# Reshaping an antibody against a nuclear transport factor 2 family protein

The starting design is an antibody Fv whose loops sit across a helix and neighbouring strands of its target, a bacterial nuclear transport factor 2 family protein. All structures and binding outcomes here are computed rather than measured.

Target: MVNNDSSLESLVARFLQALANKDAAGVEALFADEIDWFVPGHPDLPWTGARSKGSQVAEYFHTMWPHFDSDKSSVQLDKLVLSGEDAVIFATFAHTARSTGRSFVTPAVLHLVAADGEFVRMHLSEDTEAVARAFFD

Starting design: VH: QVQLVQSGAEVKKPGASVKVSCKGSGYTYSLVFIHWVRQAPGQRLEWIGEILHNGTDKRYNQKFKGRVTLTVDISASTAYMELSSLRSEDTAVYYCARWDLLEQDSIIWGQGTLVTVSS VL: DVVMTQSPLSLPVTPGEPASISCRSSQSITGYFWLNLLNWYLQKPGQSPQLLIYGVSNRASGVPDRFSGSGSGTDFTLKISRVEAEDVGVYYCMQGQNTRWTFGQGTKVEIK

Predicted starting complex, target first:
Amino acid sequence: MVNNDSSLESLVARFLQALANKDAAGVEALFADEIDWFVPGHPDLPWTGARSKGSQVAEYFHTMWPHFDSDKSSVQLDKLVLSGEDAVIFATFAHTARSTGRSFVTPAVLHLVAADGEFVRMHLSEDTEAVARAFFD
Amino acid sequence: QVQLVQSGAEVKKPGASVKVSCKGSGYTYSLVFIHWVRQAPGQRLEWIGEILHNGTDKRYNQKFKGRVTLTVDISASTAYMELSSLRSEDTAVYYCARWDLLEQDSIIWGQGTLVTVSS
Amino acid sequence: DVVMTQSPLSLPVTPGEPASISCRSSQSITGYFWLNLLNWYLQKPGQSPQLLIYGVSNRASGVPDRFSGSGSGTDFTLKISRVEAEDVGVYYCMQGQNTRWTFGQGTKVEIK
């Protein structure tokens, strides 16, 4: 029997499960060597911006996670839309900035694109003003 | 409303195989795992494996070492668990359980299927 | 695999009194509670398991507020503030980290 775990649904499920487990290496394993990764935000926040290599995916999480109080983080998954090789995850994130103790809630949209059984793109959209206020007000 | 209905009880001899079905109904979500769990008499619940609802992305408990095969008939919304080379210690109630990633507090269990292995 | 160890394995109770069940994992459980990180189930006699608590401390829909969960790291607790006759059955903790579910031995709660 051939293992058939390369579907877009499978990649998305693995992505969400790895995130929930704080498994940065597990997330990185789902990405191709060359990627189009983008997380928006204030340039003084070190996890934001573009990344072009799959080997940088785990680094994003290890850069980002220490800035939040993980005991006060939550994610609500609102909707998944699949079309061709595109997956769009609508979510609501709630986090607390560790440096300030301030919390925020933001809608979030993750746009993932797969090719040849791997993700080649992840673009996050969220309320960057809410995030910046939590860190810099 | 999601419900899981499993096939009826089975009596098997050692060395045979059994295939248990788990039919879902009432769901419209597309990102659902079906988990399989068994409970031998007087024993704890034991995870067997999982399969994505579209038949892809399967994972198995290593304890079963290729004796278990999980499949899905997508058009029938039915998941199957086949356990081969049955032994007396495989006598248990076998459960399917469904988890929808978009309903984070939702795990729905089937009613269970008793499989008895005896000579 | 992550081994889940429950204590006690048998818990005779008097209705109206509190009860507490402990669950210890062989590895630290540090993920986000929004997936099946650590759950508690009740299996009533002759029934399939039913979810009580998900993500350490969140009550499932329809579960009375006398049930509460807590814990972190390797140590987790289910509490019943006032046991009722309908609460008899076997209670299981489960971890779902890395998609491999493992269960504790079960704690049989019964009226004494």

Numbering is sequential along each chain. Binder residues are marked VH or VL, and unmarked residues belong to the target.

VH L31 rests against E9, V12, A13 and L80, while VH D57 forms a salt bridge with R14. VH L102 lies on the strand residues L77 and L80, and VL Y32, W34 and L35 gather around A20 near the helix's end. Each candidate is built on the best design so far, the template, and compared with it.

## VH N54S, VL Y32R and VL F33T

Q: VH N54 grazes S7 and E9, and VL F33 has no lasting contact. VL Y32 lies against A20, K22 and S73, with a backbone hydrogen bond to A20. Do these changes favour or disfavour binding?

A: They are predicted to disfavour it. None of the new residues holds on to the target. Arginine may be unwelcome near the positive K22, but the changes cannot be judged separately.

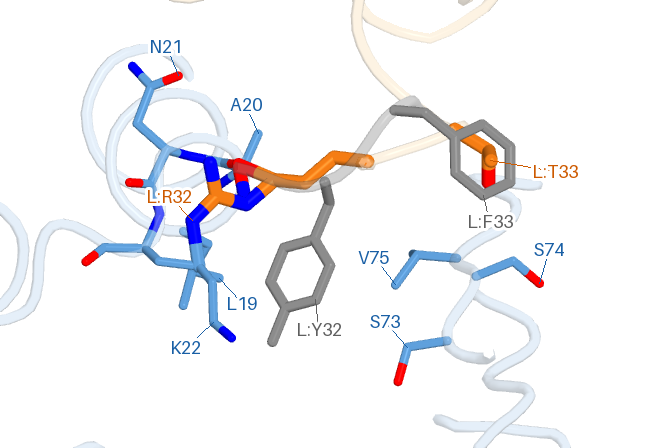
VL Y32R and VL F33T near A20, K22 and S73, with old side chains gray, new ones orange and target residues blue. Only one of the repeated predictions is pictured each time, with dashes for its possible hydrogen bonds; the text counts only contacts that most of the models share.

## VH L31N and VL Q97Y

Q: VH L31 covers E9, V12, A13 and L80, while VL Q97 just reaches N21. Does this pair make the association less stable?

A: Yes, the modelled association becomes far less stable. VL Y97 meets N21, and VH N31 and VH H53 hydrogen-bond to E9, but the leucine's packing disappears. A polar amide probably suits this largely nonpolar patch poorly, though the tyrosine may share the blame.

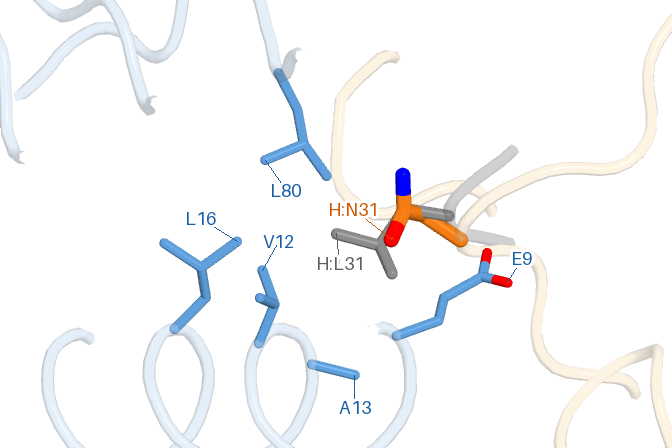
VH L31N beside E9, V12, A13 and L80.

## VH T56K and VL L35G

Q: VH T56 hydrogen-bonds to S7, and VL L35 leans on Q17 and A20. Is this candidate an improvement over the template?

A: No, predicted binding is on par, so the template stays. The lysine only brushes N3 and S10, and the glycine loses contact. New contacts from VL F33 to V75 and VL Q97 to N21 may compensate.

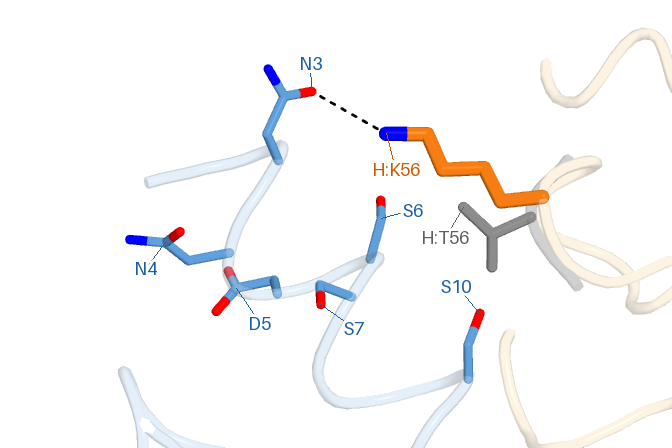
VH T56K near N3, S7 and S10.

## VH D57E

Q: VH D57 hydrogen-bonds to S10 and pairs with R14. Does the longer glutamate favour or disfavour binding?

A: It does neither in the prediction, and is not kept. Glutamate lies against S10 and R14, giving up the hydrogen bond but retaining the salt bridge. Either acid seems able to partner R14.

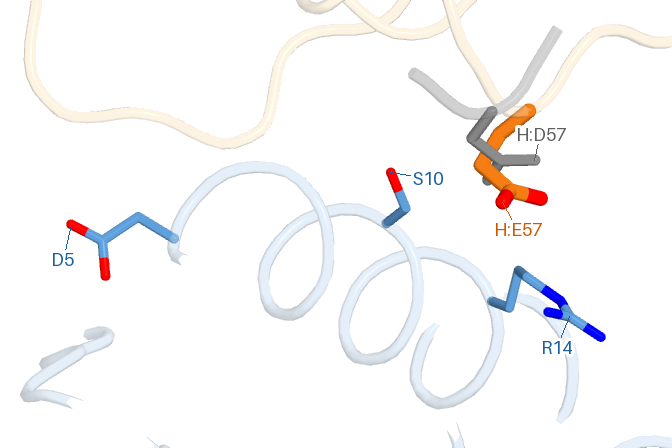
VH D57E with D5, S10 and R14.

## VH R59D, VH Q104Y and VL Y32V

Q: VH R59 sits near the like-charged R14, VH Q104 skims V75, and VL Y32 contacts A20, K22 and S73. Do these replacements make the association less stable?

A: Yes, it is computed to be less stable. The charge repulsion goes, but neither aspartate nor valine engages the target, and VH Y104 hardly reaches Q76. Which change does the harm is unresolved.

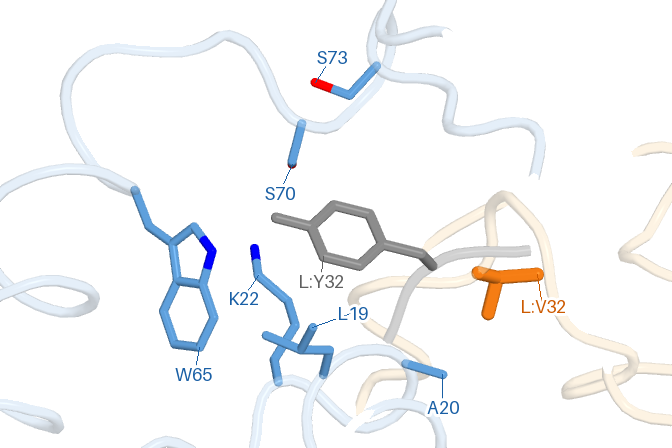
VL Y32V near A20, K22, W65 and S73.

## VH R59Y and VH Q104W

Q: Here aromatic rings replace VH R59, close to R14, and VH Q104, at the edge of V75. Is this an improvement?

A: No, it is a predicted step backward. VH Y59 finds no steady partner, while VH W104 settles against V75 and Q76. VH T56 loses its bond to S7, but the contacts do not clearly explain the decline.

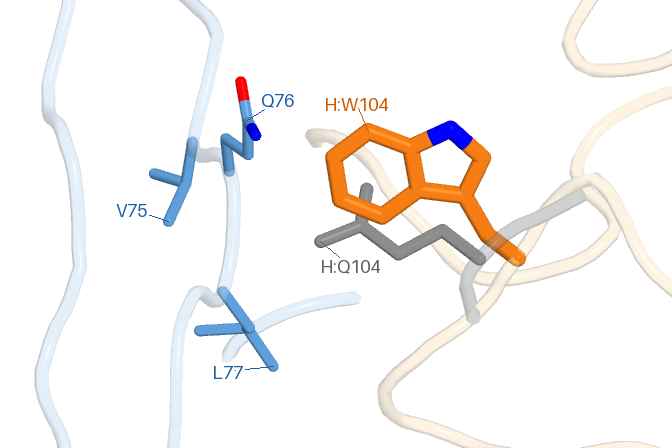
VH Q104W beside V75, Q76 and L77.

## VL T30S, VL F33L and VL Q97L

Q: VL T30 and VL F33 have no steady hold on the target, and VL Q97 grazes N21. Do these changes favour or disfavour binding?

A: They are expected to do neither, and the starting design remains the template. VL L33 rests on V75, while the other new residues only brush N21. These positions appear tolerant.

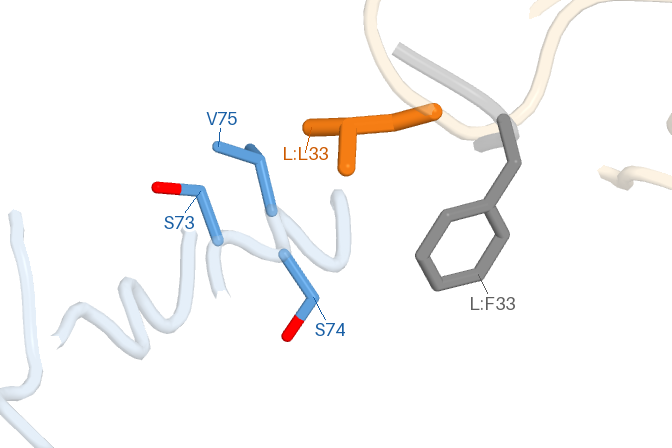
VL F33L beside S73, S74 and V75.

## VH L102F

Q: VH L102 lies on L77 and L80. Does phenylalanine make the association less stable?

A: No, the predicted association becomes more stable, and this candidate becomes the template. The ring keeps both contacts and adds L16, D78, K79 and I89. It probably fills the hydrophobic space between helix and strands more fully. Elsewhere, VH H53 and VH N54 gain hydrogen bonds to E9.

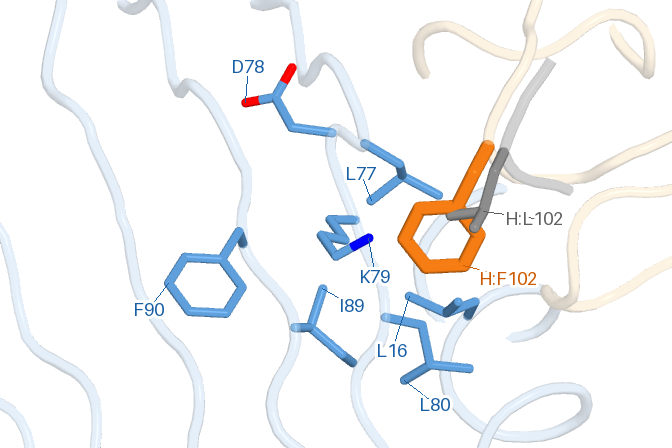
VH L102F among L16, L77, L80 and I89.

## VL F33L

Q: In the new template, VL F33 rests on V75. Is leucine an improvement?

A: No, modelled binding is on par, so phenylalanine stays. Leucine contacts S74 and V75, suggesting that either nonpolar side chain can cover this spot.

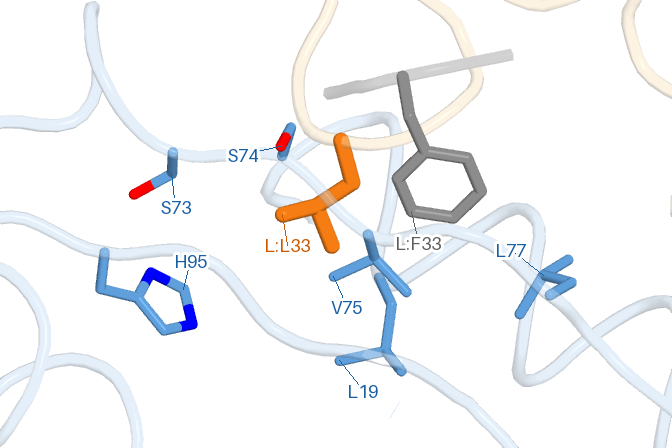
VL F33L near L19, S74, V75 and L77.

## VL Y32L

Q: VL Y32 now lies against A20 and K22, hydrogen-bonding to W65 and the backbone of A20. Does leucine favour or disfavour binding?

A: Neither, according to the model, and the template stands. Leucine makes no lasting contact, so the contacts do not explain the tie. This cautions against blaming the earlier setbacks simply on losing the tyrosine.

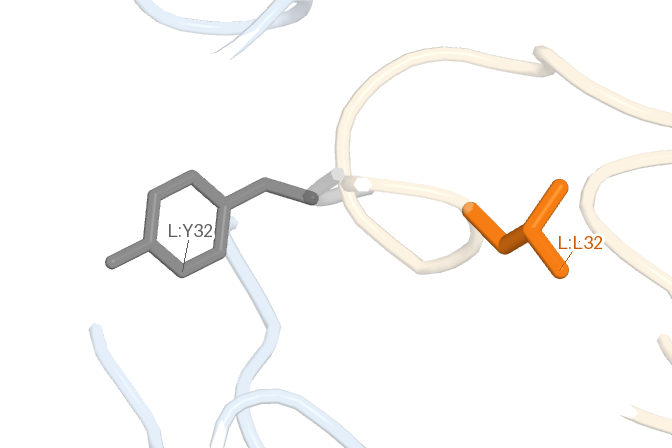
VL Y32L, with the old binder laid onto the new pose and no target residue near enough to draw.

## VH N54D and VL T99N

Q: VH N54 hydrogen-bonds to S7 and E9, and VL T99 touches Q17. Does this pair make the association less stable?

A: No, computed stability is about the same, and neither change is kept. VH D54 still bonds to S7 but brings negative charge near E9, while VL N99 adds a hydrogen bond to Q17. The effects may cancel.

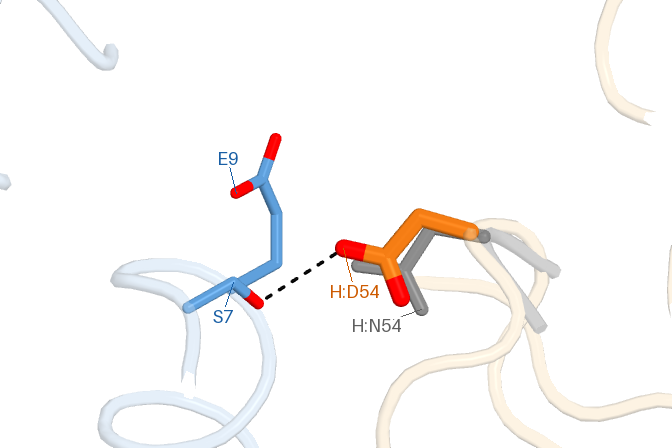
VH N54D with S7 and E9.

## VH L101M

Q: VH L101 sits against L16. Is methionine an improvement over the template?

A: No, it is predicted to be on par and is set aside. The flexible chain reaches A13 as well as L16. That gain may be offset as VH L52 leaves A13 and VH H53 and VH N54 lose their bonds to E9.

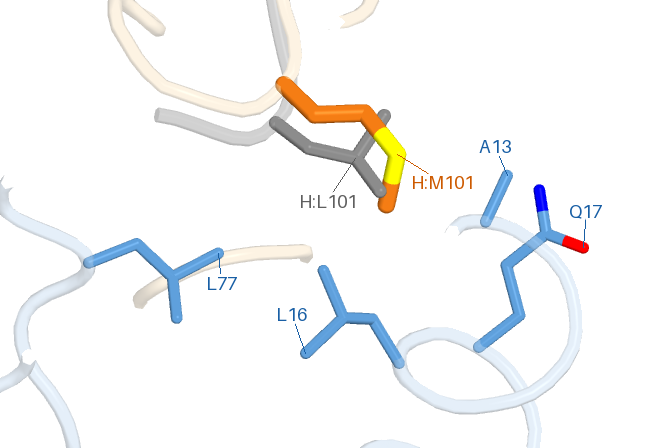
VH L101M near A13, L16, Q17 and L77.

## VH Y29K and VH T56E

Q: VH Y29 has no steady contact, and VH T56 now only skims D5, S7 and S10. Do these charged replacements favour or disfavour binding?

A: They favour it in the prediction, and both enter the template. VH E56 hydrogen-bonds to S7, including its backbone, and to S10, while VH K29 just reaches L80. An acid generally suits the start of a helix, where backbone amides lack partners. That may help here, although the glutamate's effect is not isolated.

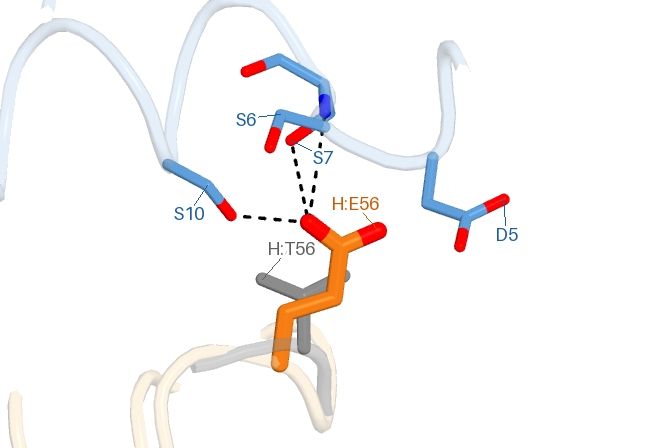
VH T56E beside D5, S6, S7 and S10.

## VH E56L and VH R59N

Q: VH E56 bonds to S7 and S10, and VH R59 grazes Q17. Does replacing them make the association less stable?

A: No, modelled stability is about the same, and the template is unchanged. Leucine rests on S6, and asparagine has no steady partner. The glutamate's hydrogen bonds therefore seem replaceable, perhaps by packing.

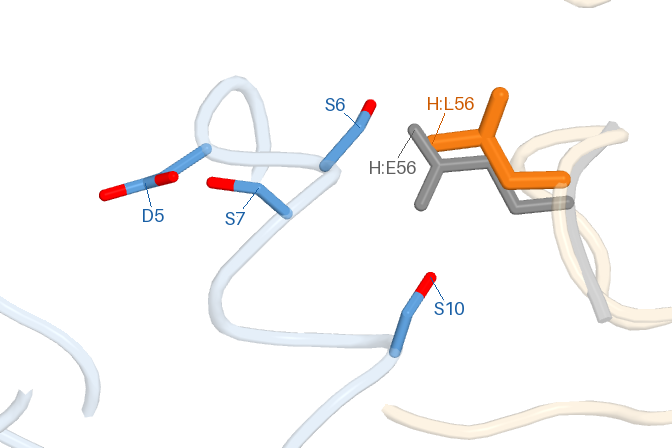
VH E56L near S6, S7 and S10.

## VH R59Y

Q: VH R59 makes only glancing contact with Q17. Is tyrosine, on its own, an improvement?

A: No, expected binding is on par, so arginine stays. The ring merely brushes R14 and Q17. This points to VH Q104W as the likelier burden in their earlier pairing, though the template differed then.

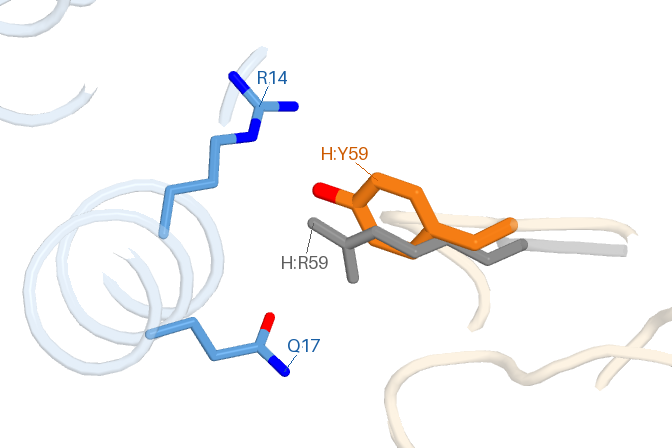
VH R59Y with R14 and Q17.

## VH F102W and VL G31N

Q: VH F102 nestles among L16, L77 through L80, and I89, while VL G31 skims A20. Do larger residues favour or disfavour binding?

A: They are predicted to disfavour it strongly. Tryptophan touches the same residues as phenylalanine, VL N31 grazes S73, and VL Y32 loses its packing against A20 and V75. The larger ring may crowd its site, or losing glycine may distort the VL loop. This candidate cannot separate those explanations.

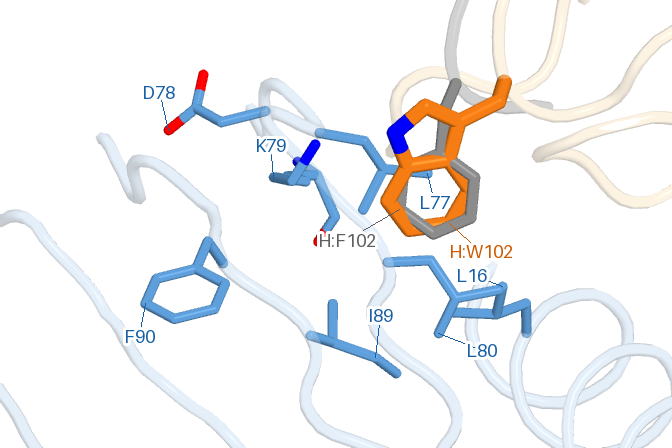
VH F102W among L16, L77, L80 and I89.

## VH L31I, VL Y32W and VL T99N

Q: VH L31 covers E9, V12, A13 and L80. VL Y32 contacts L19, A20, K22, S73 and V75, and VL T99 touches Q17. Do these changes make the association less stable?

A: No, the computed association becomes more stable, and all three are kept. VH I31 preserves the leucine's contacts. VL W32 lies against L19, K22, M64, W65 and H95, and VL N99 keeps Q17 while hydrogen-bonding to N21. The tryptophan's reach toward nonpolar and aromatic neighbours plausibly helps, but the credit belongs to the set.

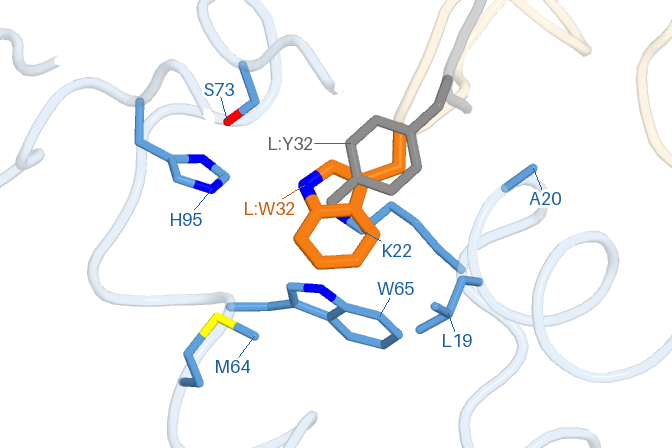
VL Y32W among L19, K22, M64, W65 and H95.

## What this target wants from a binder

The best design carries VH Y29K, L31I, T56E and L102F, together with VL Y32W and T99N. It is predicted to bind far better than the start.

Final design: VH: QVQLVQSGAEVKKPGASVKVSCKGSGYTKSIVFIHWVRQAPGQRLEWIGEILHNGEDKRYNQKFKGRVTLTVDISASTAYMELSSLRSEDTAVYYCARWDLFEQDSIIWGQGTLVTVSS VL: DVVMTQSPLSLPVTPGEPASISCRSSQSITGWFWLNLLNWYLQKPGQSPQLLIYGVSNRASGVPDRFSGSGSGTDFTLKISRVEAEDVGVYYCMQGQNNRWTFGQGTKVEIK

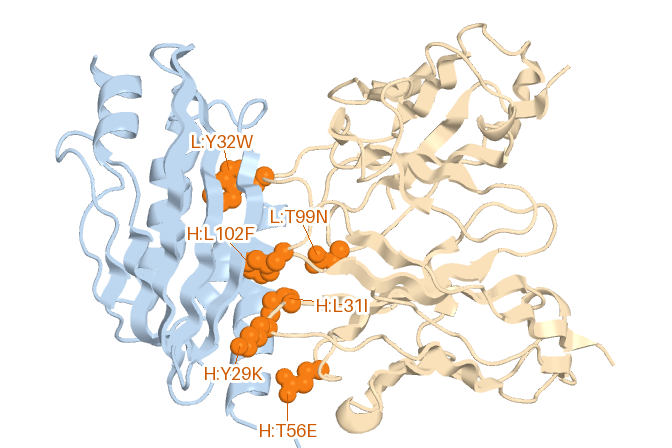
The final complex, with the target pale blue, the binder pale orange and side chains that differ from the start as orange spheres.

The predictions favour nonpolar cover where the target's helix meets its strands. The clearest case is phenylalanine at VH 102, against L16, L77, L80 and I89, the only gain traced to a single change. They also favour leucine or isoleucine at VH 31, over V12, A13 and L80. Tryptophan at VL 32 extends the interface to M64, W65 and H95 as part of a favoured set.

Around this core, the favoured design places polar partners: an acid at VH 57 for R14, glutamate at VH 56 for S10, and asparagine at VL 99 for N21. VH 56 also tolerates other side chains, and VL 33 and VH 101 accept the nonpolar swaps tried.

The largest predicted losses come from pairs that include asparagine at VH 31, or tryptophan at VH 102 with asparagine at VL 31. Candidates with an aromatic ring at VH 104, or arginine or valine at VL 32, also lose predicted binding. Each is tried only alongside other changes, so the predictions argue against those combinations more firmly than against any one residue.